Interviewer: The target is subunit E of a bacterial NAD(P)H-dependent oxidoreductase, possibly a single domain of it: MSTKQILEKFEPRRQNLLMILHALQDNHPQNYLTEEALGETAKHLKLTKSSVYGVAKYYTMFSLKPRGKFVIRVCVSAVCELMKGQEVIGHLENVLGIKSGETTPCGTFTLEIAECLGQCQEAPSMMINEKVFNHLDEQKIREVITEYRKW

The starting design is a 93-residue minibinder: GRPLTIDQALRRMQNFAQYILFPAFRRAGGNLEAIIALLEAGRAILQGDLDAATRRRRFYQFADDFEEFRPAARRGEPQDRALLRAARRLRRQ

A model of the two together, with the target as the first chain:
Amino acid sequence: MSTKQILEKFEPRRQNLLMILHALQDNHPQNYLTEEALGETAKHLKLTKSSVYGVAKYYTMFSLKPRGKFVIRVCVSAVCELMKGQEVIGHLENVLGIKSGETTPCGTFTLEIAECLGQCQEAPSMMINEKVFNHLDEQKIREVITEYRKW
Amino acid sequence: GRPLTIDQALRRMQNFAQYILFPAFRRAGGNLEAIIALLEAGRAILQGDLDAATRRRRFYQFADDFEEFRPAARRGEPQDRALLRAARRLRRQ
């Protein structure tokens, strides 16, 4: 769908800003908000582009740069460190061959660190896009990544 | 560890709302306006140029309202009456 077709599904009200940005990001093949998308959103809502940009930059669920097909988010808060979240990042970096904040050369995976995913009692946890994986260890990480590589 | 600062606690609540509540409510056809109210109230506290006493007061009010969202997510009931009341309080701020 085009940016304008998506915007037409939303009344031009400021309250719809986050829903609009989420819909535009989900529609993009590289899962990010383009400058065109931000500009058209600003026009639709009668807001300045800088205002829309500031909101998009504040919320970590949005990206202003292209991401891989699968976005992996790992919790590294103090609670998740007690539940070995840092070891999970090390395993992922090793399996994927990249550092946190990077995308694999093939464009399949982006590895991101989050302060907390709200899953501390199920830790160690990660998300791939919207899917949550709990009680992670090295073997489970390898299995999950191997499975996702098939798609 | 160290006690969380207000900003760190707010970021954790914001991340829960962004990554857990928002997708769950969207998939269930729930009231996303409540979650947007929560997100925007937290942003106002984090981005506001508030003195320490005001920031602390607004944080405790926010945290109290946020706790209504936590059980609603676990129950899978995005239209919970307590949740809707919390959302109204957050919008009035």

What site does it cover?

Designer: Its first two helices lie across target helices and loops that offer tyrosines, methionines and exposed backbone, with charged residues alongside. All structures and effects on binding here are computed by a model, not measured. Each variant is made from, and compared with, the best design so far, which I call the template.

Interviewer: What happens with p.Asn15Val and p.Phe22Gln in the binder?

Designer: The calculation strongly disfavors them. In helix 1, Asn15 hydrogen-bonds to the backbone of target Cys116, and Phe22 rests against target His22. Valine lacks a polar group and glutamine lacks a ring, so either loss could matter, but the variant has no reliable placement to inspect.

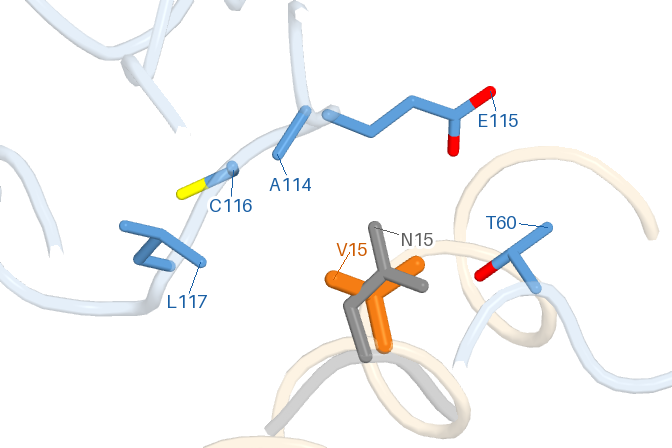
The p.Asn15Val site near target Thr60 and Cys116, with the old side chain gray, the new one orange and target residues blue. Dashes in these pictures mark polar contacts in a single prediction; a bond that most other predictions lack is treated as absent in the text.

Interviewer: And p.Tyr19Asn, p.Arg43Glu and p.Gln47Asp?

Designer: That variant is far less likely to bind, by the model, and its position is uncertain. Binder Tyr19 hydrogen-bonds to target Thr60 and the Thr60 and Met61 backbone, while touching target Arg73, Leu117 and Met127. Asparagine probably cannot span that pocket. Arg43 and Gln47, in helix 2, both contact target Tyr58, so the cause may be shared.

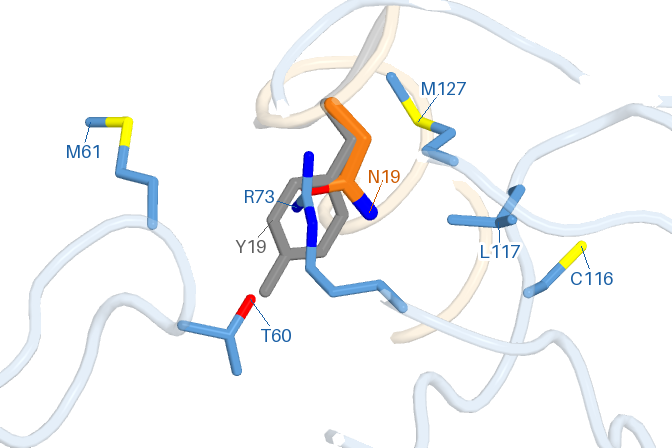
The p.Tyr19Asn site among target Thr60, Met61, Arg73, Leu117 and Met127.

Interviewer: What about p.Phe16Leu with p.Glu40Ala?

Designer: The pair is disfavored. Leu16 still meets target Gly118, but Ala40 only grazes target Tyr59, to which Glu40 hydrogen-bonds. Binder Asn15 also switches its hydrogen bond from target Cys116 to Thr60, and Tyr19 loses its bond to the target Met61 backbone. The starting design remains the template.

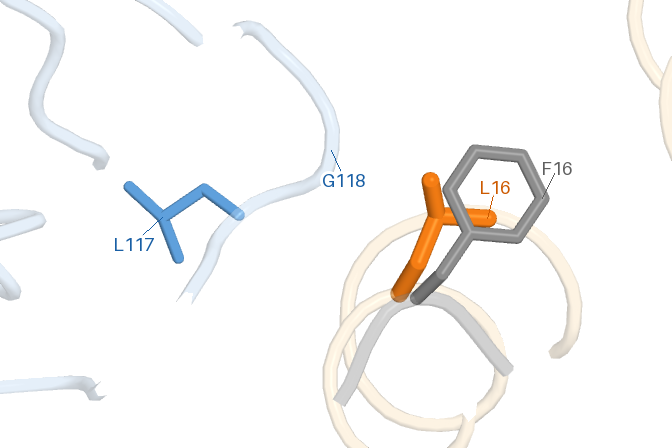
The p.Phe16Leu site beside target Leu117 and Gly118.

Interviewer: How do p.Arg26Glu and p.Gln47Leu fare?

Designer: They are favored by the calculation, and both enter the template. Glu26, in helix 1, keeps a hydrogen bond to target His22 and lies against it, but trades salt bridges with target Asp26 and Glu130 for like-charge proximity. Leu47 keeps the contact with target Tyr58, whose ring may suit a nonpolar neighbor. Binder Gln18 gains a hydrogen bond to target Thr60, while the bonds from Asn15 to target Cys116 and Tyr19 to target Met61 disappear. These contacts don't clearly explain the gain.

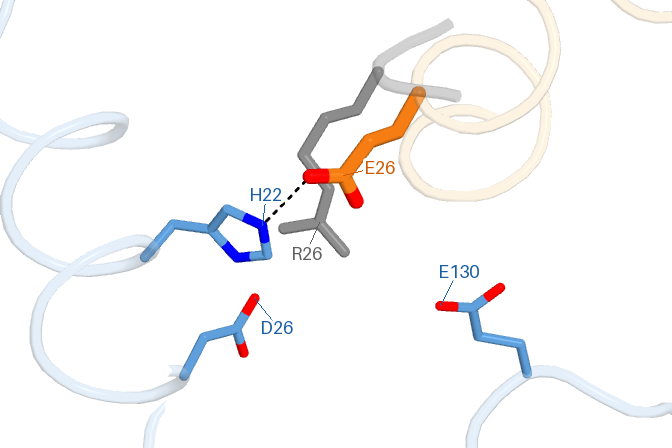
The p.Arg26Glu site with target His22, Asp26 and Glu130.

Interviewer: What follows from p.Glu26Tyr and p.Arg27Leu?

Designer: Binding becomes much less likely, by the model, which cannot settle on an arrangement. Leucine cannot make Arg27's salt bridge with target Glu130, and tyrosine adds bulk near target His22. Either might be responsible.

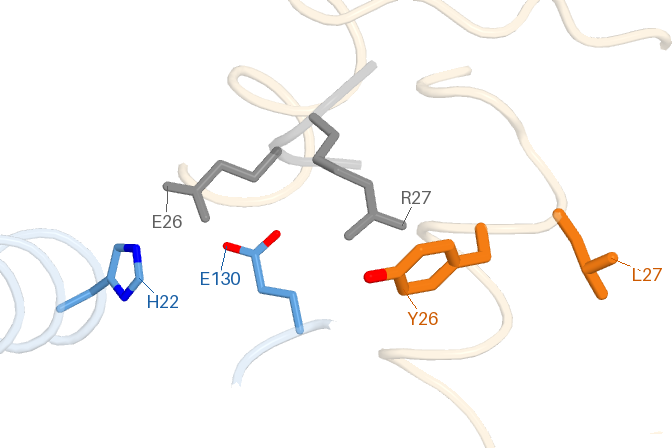
Mutations p.Glu26Tyr and p.Arg27Leu overlaid on the template's pose, near target His22 and Glu130.

Interviewer: And p.Gln14Asn, p.Phe22Trp and p.Leu46Glu together?

Designer: The calculation favors this variant, which becomes the template. Phe22 touches target Met19, His22 and Met61; the larger Trp22 also reaches target Leu18 and hydrogen-bonds to His22, which phenylalanine's ring cannot do. Glu46, in helix 2, stays against target Tyr58 and adds a hydrogen bond, while the shorter Asn14 gives up Gln14's bond to that tyrosine. Binder Tyr19 regains its bond to target Met61, though Gln18 loses its added bond to target Thr60 and Glu26 its bond to target His22. Trp22 and Glu46 both plausibly help, but neither is isolated.

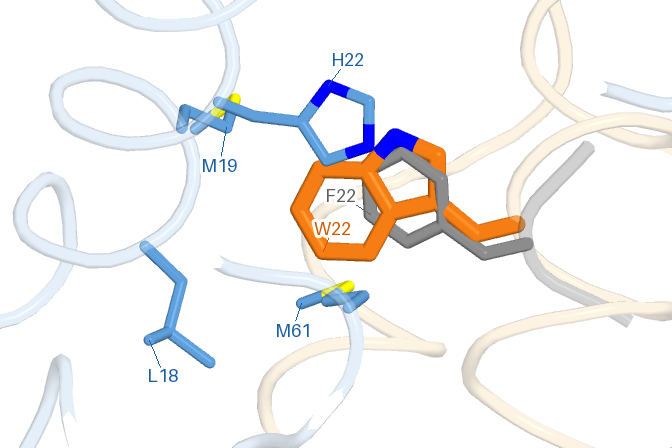
The p.Phe22Trp site with target Leu18, Met19, His22 and Met61.

Interviewer: What do p.Gln18Trp and p.Leu32Lys do?

Designer: They make binding less likely, by the model. Trp18 reaches further, to target Leu18, His22 and Phe62, but forfeits Gln18's hydrogen bonds to the backbone of target Thr60 and Met61. Neighboring Tyr19 also loses contacts with target Thr60. Lys32, like leucine, only skims target Met19, which binder Glu33 now touches. I infer that extra bulk doesn't repay the lost polar fit.

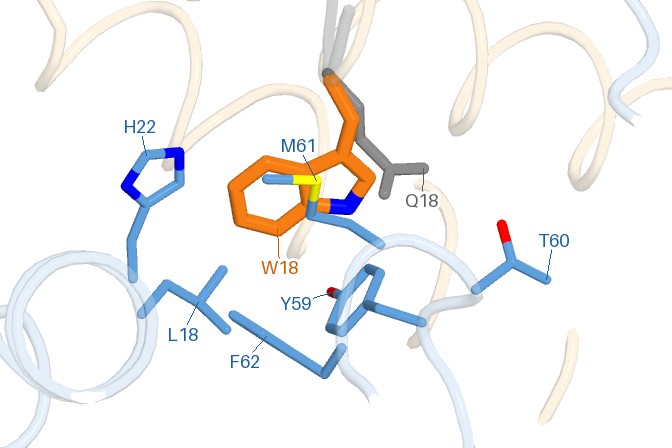
The p.Gln18Trp site among target Leu18, His22, Tyr59, Thr60, Met61 and Phe62.

Interviewer: How about p.Glu26Asp with p.Gly42Glu?

Designer: It is heavily disfavored, with no dependable pose. Aspartate keeps the negative charge that sits near target Asp26 and Glu130, on a shorter arm. Gly42, in helix 2, lies just within reach of target Tyr58, so a glutamate there might crowd the interface.

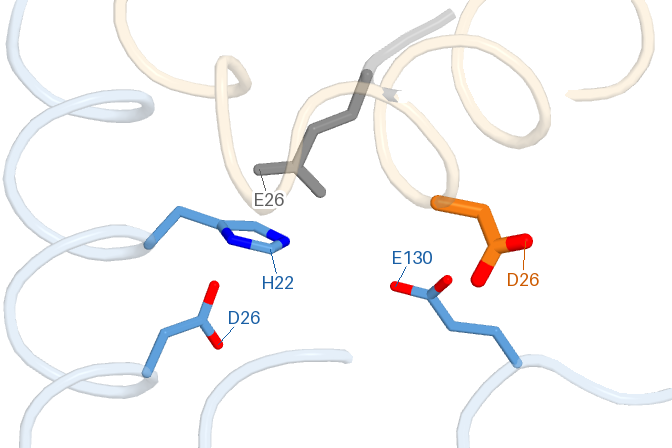
Mutation p.Glu26Asp overlaid on the template's pose, near target His22, Asp26 and Glu130.

Interviewer: And p.Arg43Glu with p.Glu46Leu?

Designer: The calculation disfavors them. Glu43 removes a positive charge near target Arg14, stays against target Tyr58 and Tyr59, and hydrogen-bonds to the latter, all of which looks helpful. Leu46 still touches target Tyr58 but cannot hydrogen-bond to it. That loss may be the cost, or arginine may suit position 43 better than its charge suggests.

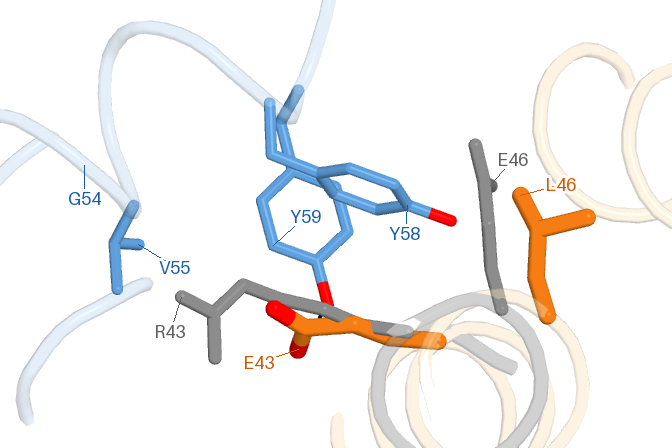
Mutations p.Arg43Glu and p.Glu46Leu beside target Gly54, Val55, Tyr58 and Tyr59.

Interviewer: What comes of p.Arg11Glu, p.Glu26Ala and p.Glu46Arg?

Designer: By the model, this variant is far less likely to bind, and its contacts are unresolved. Arg11, in helix 1, brushes target Glu115, where an acid could be repelled. Ala26 removes a charge near the target's acids, and Arg46 replaces the glutamate bonded to target Tyr58. Their effects can't be separated.

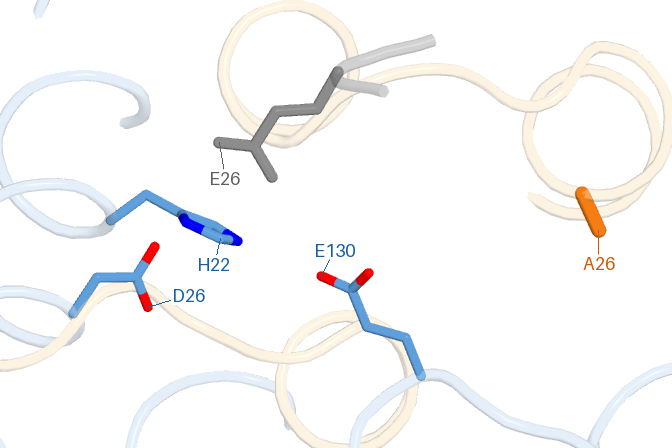
Mutation p.Glu26Ala superimposed on the template's pose, with target His22, Asp26 and Glu130.

Interviewer: What about p.Tyr19Phe and p.Glu40Tyr?

Designer: They are strongly disfavored, leaving no trustworthy complex. Phenylalanine keeps Tyr19's ring but lacks the hydroxyl for bonding to target Thr60 and Met61. In this template Glu40 forms a salt bridge with target Arg14, which tyrosine cannot replace. Both polar losses may count.

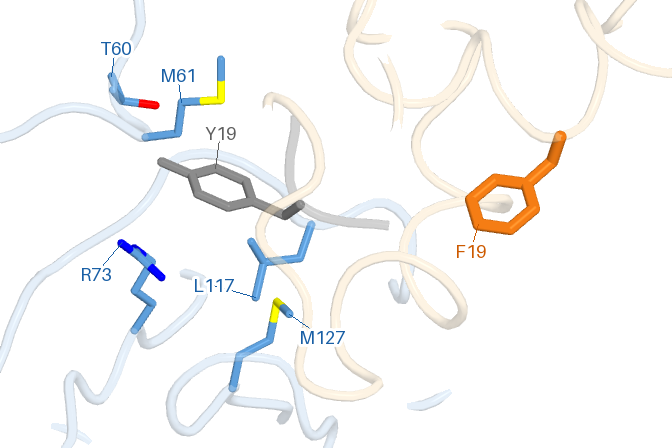
Mutation p.Tyr19Phe overlaid on the template's pose, among target Thr60, Met61, Arg73, Leu117 and Met127.

Interviewer: And p.Leu39Lys with p.Arg43Met?

Designer: Predicted binding is much less likely, and the binder finds no clear position. Leu39, in helix 2, nestles against target Leu18 and Tyr59, a largely nonpolar patch where lysine's charge would probably be costly. Methionine may also alter the contact that Arg43 makes with target Tyr58 and Tyr59.

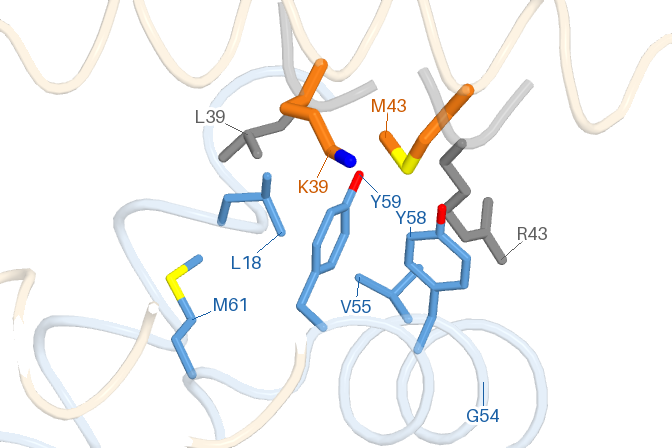
Mutations p.Arg43Met and p.Leu39Lys placed on the template's pose, near target Leu18, Tyr58 and Tyr59.

Interviewer: How do p.Pro3Arg and p.Ile36Val come out?

Designer: The variant is more likely to bind, by the model, and becomes the template. Position 3, in a loop, has no lasting target contact with either side chain. Val36, in helix 2, keeps isoleucine's contact with target Leu18 but no longer packs against target Met19. The contacts leave this gain unexplained.

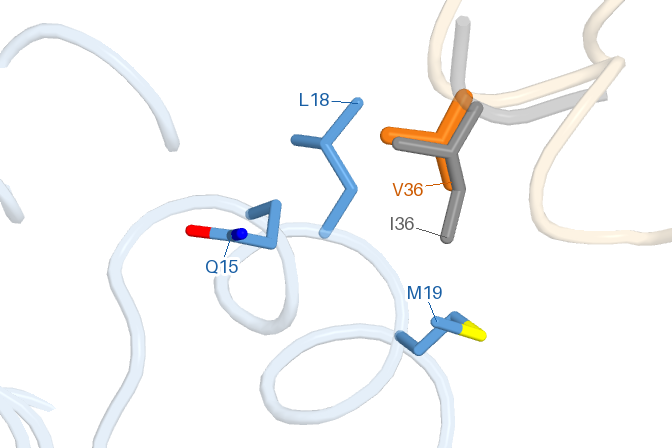
The p.Ile36Val site with target Gln15, Leu18 and Met19.

Interviewer: What happens with p.Arg74Asp and p.Arg88Glu?

Designer: The calculation sharply disfavors them and gives no reliable pose. These arginines, in helices 3 and 4, make no consistent target contact. Reversing their charges might affect the binder's fold or overall electrostatics, but that is conjecture.

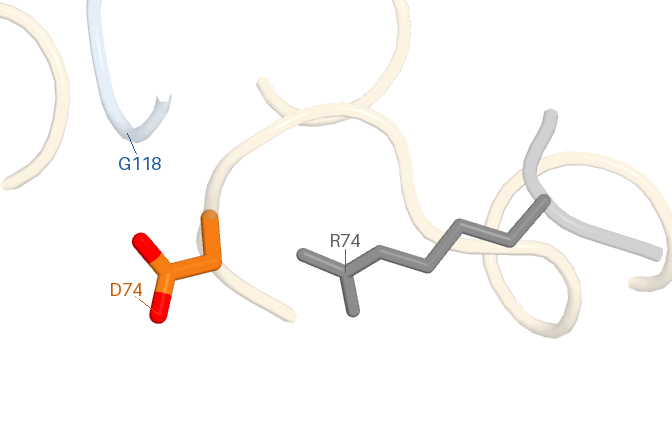
Mutation p.Arg74Asp overlaid on the template's pose, with target Gly118.

Interviewer: And p.Leu32Val, p.Leu47Ile and p.Arg70Leu?

Designer: Together they are far less likely to bind, by the model, which cannot place the variant with confidence. Leu47 lies against target Tyr58, while Leu32 and Arg70, the latter in helix 3, only brush target Met19 and Gly118, respectively. Valine and isoleucine branch near the backbone and might strain helix 2 at these positions, although it accepts Val36.

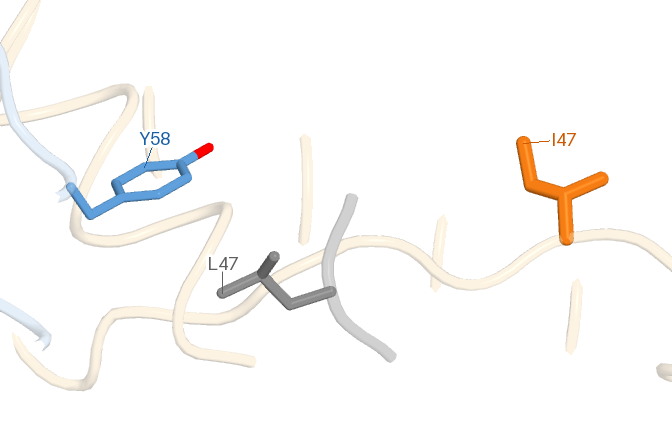
Mutation p.Leu47Ile superimposed on the template's pose, beside target Tyr58.

Interviewer: What about p.Ile35Leu and p.Gly76Leu?

Designer: They are strongly disfavored, with no well-defined complex. Neither Ile35, in helix 2, nor Gly76, in a loop, steadily touches the target, so contacts offer no explanation. The binder's own packing or loop shape may be disturbed.

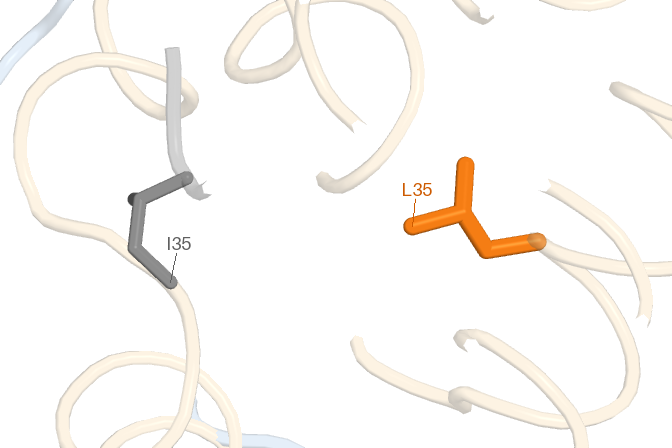
Mutation p.Ile35Leu overlaid on the template's pose, with no target residue close enough to draw.

Interviewer: Which design is best overall?

Designer: The one carrying p.Pro3Arg, p.Gln14Asn, p.Phe22Trp, p.Arg26Glu, p.Ile36Val, p.Leu46Glu and p.Gln47Leu. By the model, it is far more likely to bind than the start, and its interface is confidently predicted. Its sequence is: GRRLTIDQALRRMNNFAQYILWPAFERAGGNLEAIVALLEAGRAIELGDLDAATRRRRFYQFADDFEEFRPAARRGEPQDRALLRAARRLRRQ

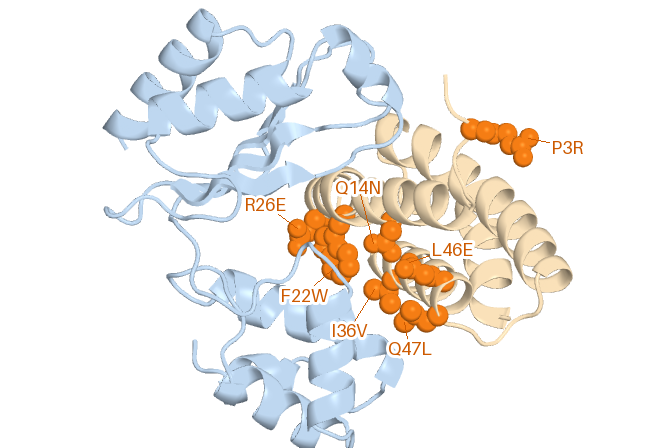
The whole final complex, with the target pale blue, the binder pale orange and side chains that differ from the start as orange spheres.

Interviewer: So what does this target want from a binder?

Designer: On helix 1, the predictions favor Gln18 and Tyr19 hydrogen-bonding to the backbone of target Thr60 and Met61, with Asn15 also bonding to that threonine. They favor a large aromatic able to hydrogen-bond, Trp22, against target Leu18, Met19, His22 and Met61, and a positive Arg27 opposite target Glu130.

On helix 2, they favor nonpolar Val36 and Leu39 on target Leu18, an acidic Glu40 by target Arg14, and Arg43, Glu46 and Leu47 around target Tyr58, combining packing with a hydrogen bond.

They disfavor variants that strip the hydrogen-bonding groups from Gln18 or Tyr19, put a charge at position 39, enlarge Gly42 or turn the outlying arginines acidic. Like charges near binder positions 26 and 43 are tolerated. Since every variant combines mutations, each single-position preference remains an inference.